# Designing a minibinder against a CHAT domain-containing protein

This site on a CHAT domain-containing protein from Bacteroidales mixes charged side chains with methionines and tyrosines. A binder has to cover the nonpolar surface while offering partners to the polar groups it takes out of water. All structures and effects on binding here are computed predictions, not measurements.

Target sequence: MNKRLLILKACGSSDEPHECNGICEQAQLYGIESVCKCVRDNENLESILYSHGLFDYIYLSDHGNSEGFASEDEKVNMSWQKLAMLLCQSKCMNEDSILMLSCCRGGLMEVAYDIFLTCQKICYVLGPRQSLTSADMHICFGIFLYNMEMRRVDPVVACEKIKLATDQRFSCYDREEESISLSNYREMHWGYE

Starting binder: MSKVARALEKRGRKLANNRDKMSPAAILDAIDQLENLMGIFGLTLGDLTPETRAKVEKIIAEN

Backbone model:
Amino acid sequence: MNKRLLILKACGSSDEPHECNGICEQAQLYGIESVCKCVRDNENLESILYSHGLFDYIYLSDHGNSEGFASEDEKVNMSWQKLAMLLCQSKCMNEDSILMLSCCRGGLMEVAYDIFLTCQKICYVLGPRQSLTSADMHICFGIFLYNMEMRRVDPVVACEKIKLATDQRFSCYDREEESISLSNYREMHWGYE
Amino acid sequence: MSKVARALEKRGRKLANNRDKMSPAAILDAIDQLENLMGIFGLTLGDLTPETRAKVEKIIAEN
């Protein structure tokens, strides 16, 4: 069984190629088919999502906050809700897909909750709770993928290995474990619909 | 107890019950997640049951 990883180089920072190409090479050692693309703008991001079939992992490199993400030149600029909508509409995700957010503060609850409420196929969202360097991102997500594919652990356990090995505060949200909070978040922040 | 307070209590109890098996980074992440959830829902540690609050406050003070 060959899992597939889409790597979206959407940040434009000088270290991004080292981070993302390194993840791509590491994933291939684990038998993961990796597709690694530079994202120039929002329309290009959408085109990439429609063009490459289904993925088990989606890796996004960008600058982020609680509301969304943007590239250094701001030509990529999107809310987390819009991203999740595009992921759902493009049908680029397998069941039980994992979204890996290589974005500063990508591990905030409201980021995961906006994504979960918008796209049912995403079962896990993980990212750091603070700003991390490209080197930190590379090793943290590398540890995650190793544990997922070579040790065959559940994503939450793989995230615990990140924290143990690096002392970095990484959060991994499991849609099922968050069900009560998601219901309340929908009512309070999205209104009813 | 409201639905949001129950969600906070669940997280508080998970932290309190698993503290001894958690790495330092996992403890800090769990504390940060409690604070994140409180901010989202407008809650405080006072919305925890007294027993859970006492344990969580001790963990926060130690870390």

The binder has 63 residues, so every residue numbered above 100 belongs to the target. Binder helix 2 runs from the target's basic K163, R169 and R129, past M109, to Y185 and M188, while helix 1 lies beside E178 and N184. Each trial alters the parent sequence, meaning the best design so far.

## Helix 2 and its neighbours on helix 1

Trial 1 makes D32→E/Q33→E, which would seem to leave predicted affinity far lower. In the parent, D32 forms a salt bridge with target R169, while Q33 hydrogen-bonds to S171 and rests against M109. The variant has no reliable placement, and either the longer acid or the added charge could be responsible.

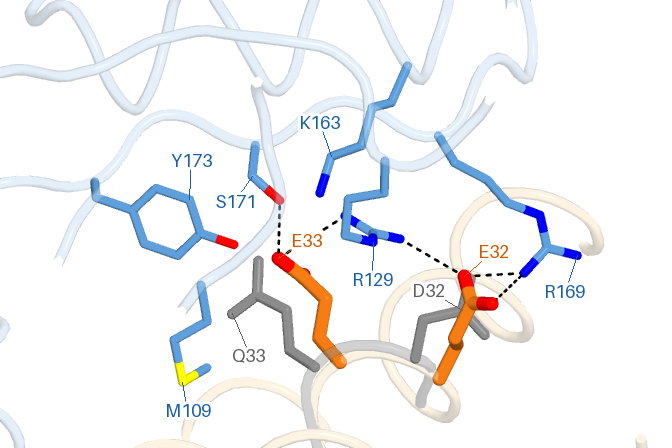
D32→E/Q33→E near target M109, R129, R169 and S171, with old side chains gray, new ones orange and target residues blue. Dashes in these pictures mark polar contacts in a single prediction; some don't hold up in repeat predictions, and the text doesn't count them.

In trial 2, K3→L/N36→H is expected to weaken binding greatly. Binder K3 only grazes the target, but N36 hydrogen-bonds to E110, R129 and the backbone of M109. No dependable complex emerges. A histidine ring may fit that network poorly, though the two changes are not separated.

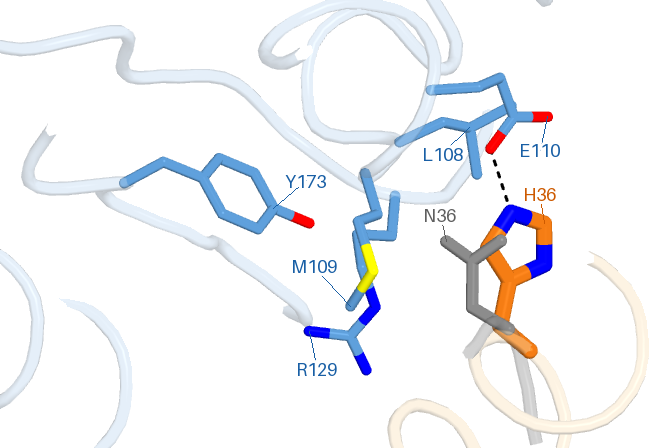
N36→H beside target M109, E110 and R129.

Engineered into the parent sequence in trial 3, R11→K/F41→H loosens predicted binding sharply. Binder R11 pairs with target E178, and F41 lies against S181, N184, Y185 and M188. The variant's position is uncertain. Lysine's shorter reach and histidine's greater polarity are both plausible causes.

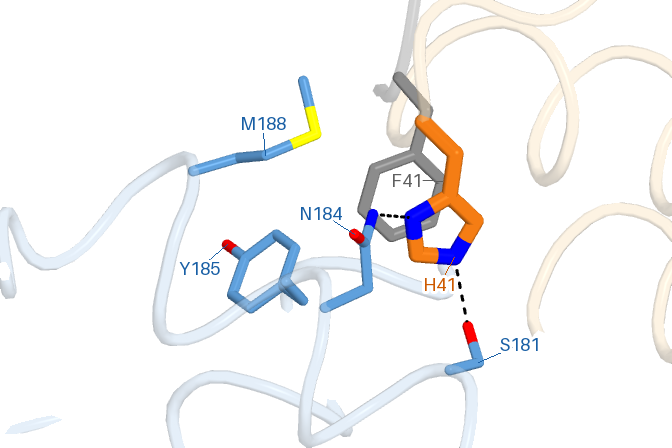
F41→H among target S181, N184, Y185 and M188.

Trial 4 makes D32→E alone. Next to the parent sequence, this variant is predicted to bind far worse. D32 holds target R169 with its carboxylate and R129 with its backbone, whereas the glutamate variant finds no convincing fit. Since the charge is unchanged, side-chain length probably matters. This change could by itself account for trial 1.

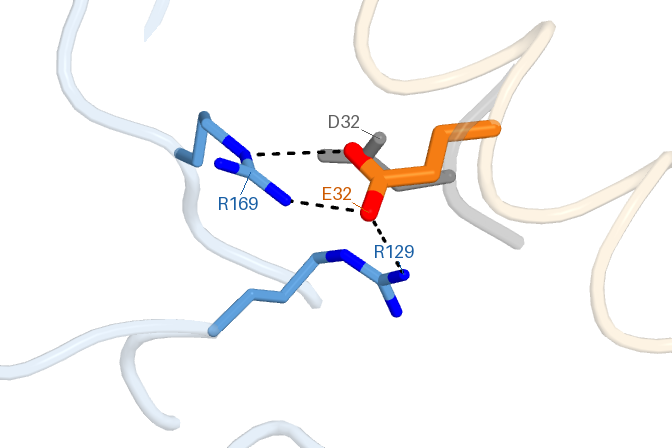
D32→E with target R129 and R169.

If V4→N/Q33→Y goes ahead, as in trial 5, the parent sequence is expected to be much the better binder. V4 touches target N184, and Q33 sits between M109 and S171. The variant cannot be placed reliably. Tyrosine may crowd the interface, or asparagine may pack less well than valine.

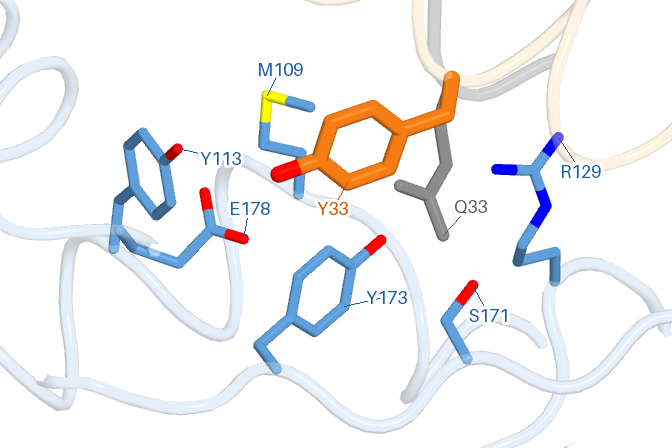
Q33→Y near target M109, S171 and Y173.

Trial 6 makes V4→I, and it would seem to leave predicted affinity higher. On helix 1, I4 keeps valine's contact with target N184 and also reaches S181. The extra carbon probably fills a little space against the target helix while preserving a branched, nonpolar shape. I4 is carried forward.

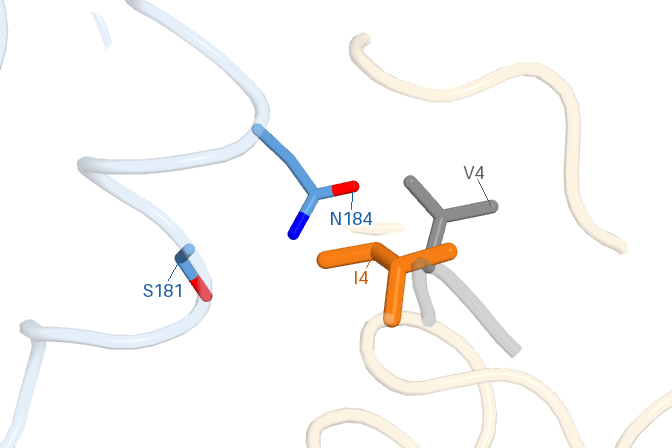
V4→I against target S181 and N184.

## The middle of helix 2

In trial 7, N36→R is expected to weaken binding severely. The parent's hydrogen bonds from N36 to target M109, E110 and R129 give way to an ill-defined complex. A compact amide can both donate and accept hydrogen bonds. Arginine's side chain only donates, and is probably too long and too positive to sit beside R129.

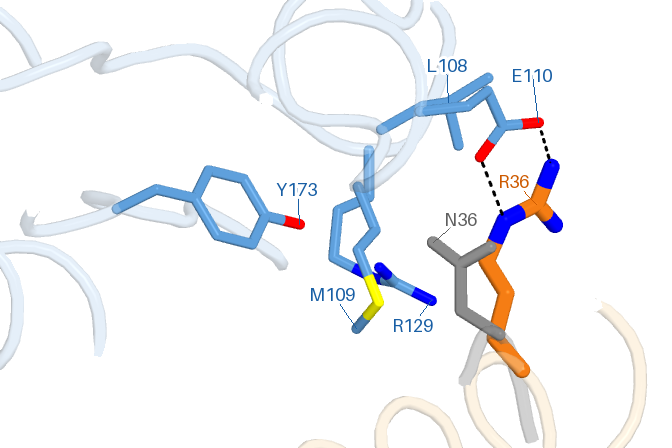
N36→R beside target M109, E110 and R129.

Built into the parent sequence in trial 8, E35→R/L37→Q tightens modelled binding. Binder position 35 makes no lasting target contact before or after, and Q37 lies against M109 as leucine does in the parent.

The differences appear elsewhere. The binder's K3 backbone gains a hydrogen bond to N184, A7 meets S181, and K10 bonds to the backbone of E177. Meanwhile I4 leaves S181, and R11 and Q33 leave M109. This suggests that the binder settles a little differently, though neither change can be credited alone. Both join I4 in the parent sequence.

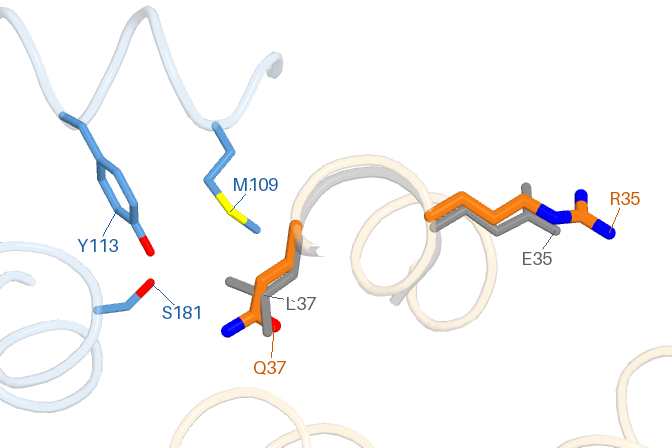
E35→R/L37→Q with target M109, Y113 and S181.

Trial 9 makes D32→E/N36→E. Compared with the new parent sequence, the variant is predicted to bind far worse. D32's salt bridges to target R129 and R169 disappear, and E32 finds no stable partner. E36 pairs with R151 instead of joining the network around M109, and the helix 1 contacts gained in trial 8 are lost. The new salt bridge apparently cannot make up for these losses.

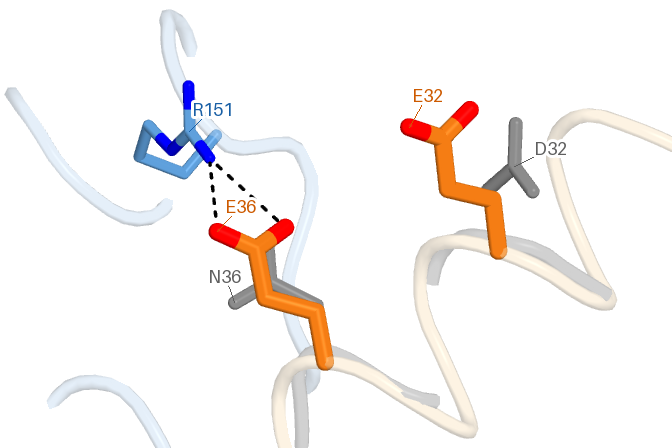
D32→E/N36→E and target R151, with the parent overlaid on the variant's pose.

## Toward the two ends of the interface

If trial 10's K3→T is adopted, the parent sequence is predicted to be the better binder by far. K3 hydrogen-bonds to target N184 through its backbone, which threonine could also do, yet the variant has no trustworthy placement. The contacts do not explain this result.

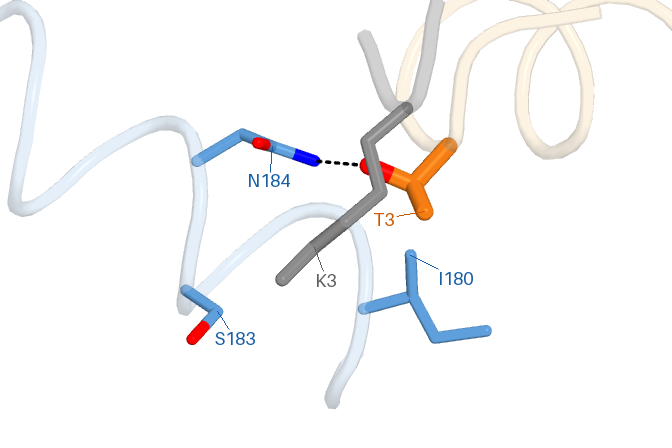
K3→T near target I180, S183 and N184.

Trial 11 makes D32→Q/F41→Q, which would seem to leave computed affinity much lower. The first change removes the charge that pairs with target R129 and R169. The second removes the ring lying against N184, Y185 and M188. No well-defined complex results, and either loss could be the reason.

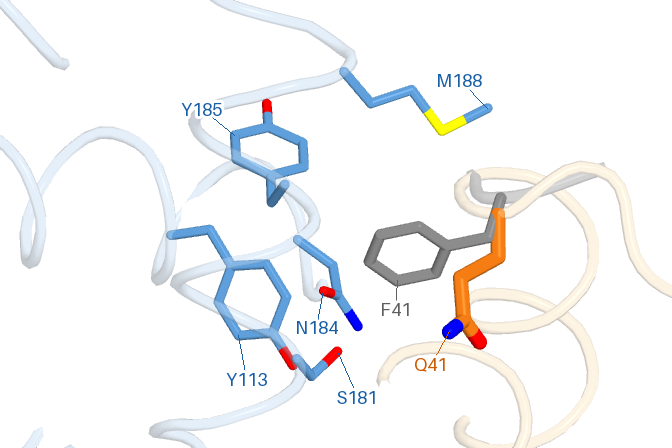
F41→Q near target N184, Y185 and M188, with the variant overlaid on the parent's pose.

In trial 12, A26→Y/F41→W is expected to weaken binding greatly. Binder A26 touches target K163, while F41 meets Y185 and M188 at the other end of helix 2. Both replacements are larger, so crowding is plausible, but the variant's placement is too uncertain to show a clash.

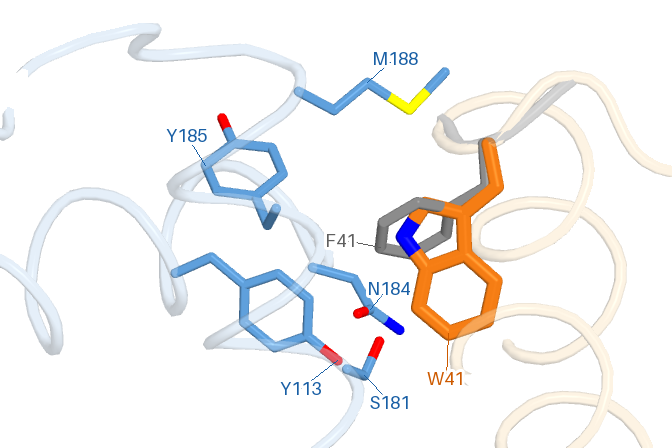
F41→W near target Y113, Y185 and M188, with the variant overlaid on the parent's pose.

Introduced into the parent sequence in trial 13, D29→G loosens predicted binding drastically. D29 forms a salt bridge with target K163 and a hydrogen bond with S171. Glycine has no side chain for either and tends to destabilize helices. Both effects may contribute to the lack of a settled binding position.

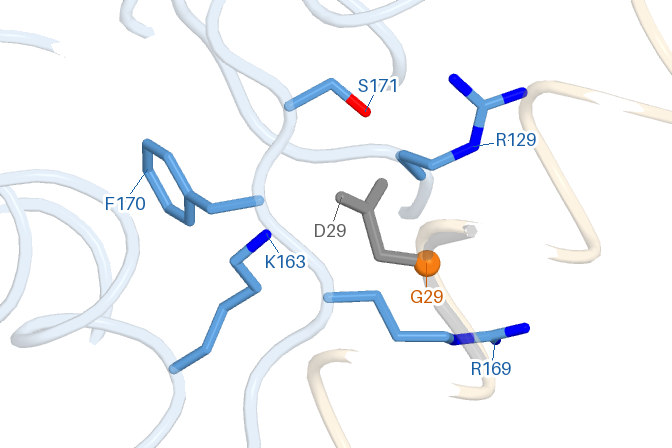
D29→G near target K163, R169 and S171, with the variant overlaid on the parent's pose.

Trial 14 makes K3→R/F41→I. Beside the parent sequence, this variant is modelled to bind far worse, and it sits differently on the target. Where K3 bonds to N184, R3 instead pairs with E177, touches V156 and bonds to the backbone of C172. I41 meets V157 in place of the Y185 and M188 patch. These contacts belong to another arrangement, so they say little about either change in the original one.

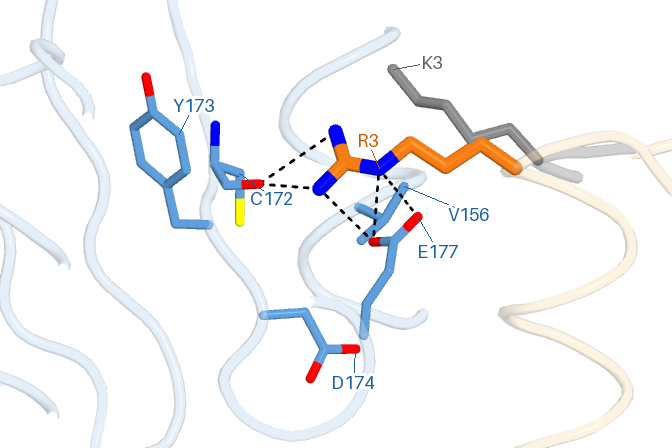
K3→R near target V156, C172 and E177, with the parent overlaid on the variant's pose.

If I4→M/A26→L goes ahead, as in trial 15, the parent sequence is expected to remain much the stronger binder. M4 still touches target N184, and L26 adds L164 to alanine's contact with K163. Binder D29 and Q33 gain contacts with R129, but S23 leaves L164, A25 leaves K163, and K10 loses its bond to the E177 backbone. The bulkier pair may nudge the binder out of its better fit.

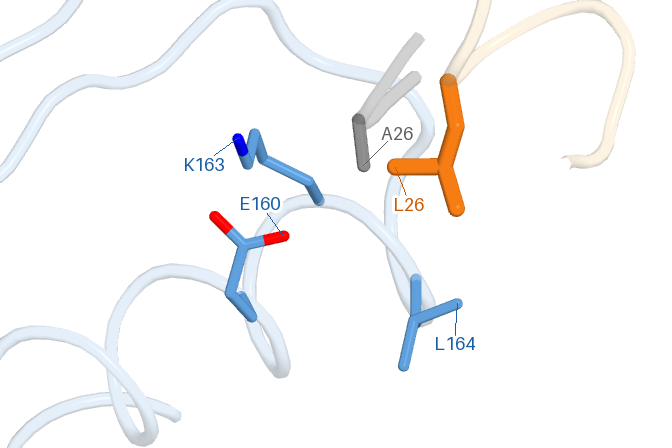
A26→L beside target E160, K163 and L164.

## The whole interface

The best design overall comes from trial 8 and carries V4→I/E35→R/L37→Q. It is predicted to bind far better than the starting binder, with a confidently modelled interface.

Final binder: MSKIARALEKRGRKLANNRDKMSPAAILDAIDQLRNQMGIFGLTLGDLTPETRAKVEKIIAEN

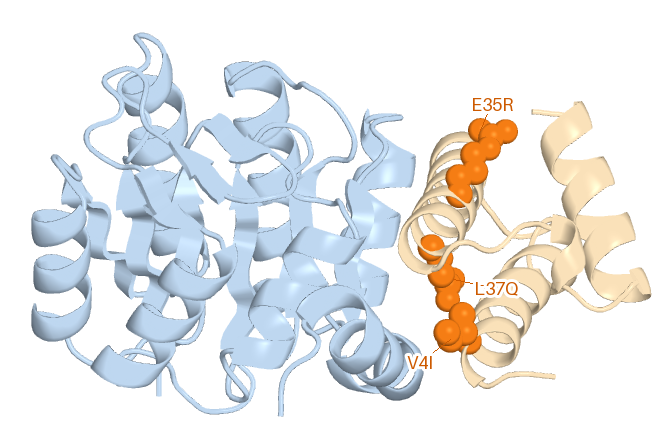
The final complex, with the target pale blue, the binder pale orange and the side chains of V4→I/E35→R/L37→Q as orange spheres.

The predictions favor short polar side chains along helix 2. Single changes support aspartate at binder position 29 for target K163 and S171, aspartate at 32 for R129 and R169, and asparagine at 36 for E110, R129 and the M109 backbone. Binder Q33 adds a hydrogen bond to S171, while I40 and F41 cover the nonpolar surface around Y185. That evidence is weaker, because Q33 and F41 change only alongside other residues and I40 is never varied.

Around this core, the predictions favor lysine at binder position 3, isoleucine at 4, and R35 with Q37 as a pair. They argue against lengthening D32, stripping away D29's side chain, and placing arginine at 36 or threonine at 3. More tentatively, they disfavor enlarging A26 or replacing F41. On this target, a side chain appears to need the proper reach as well as a complementary charge.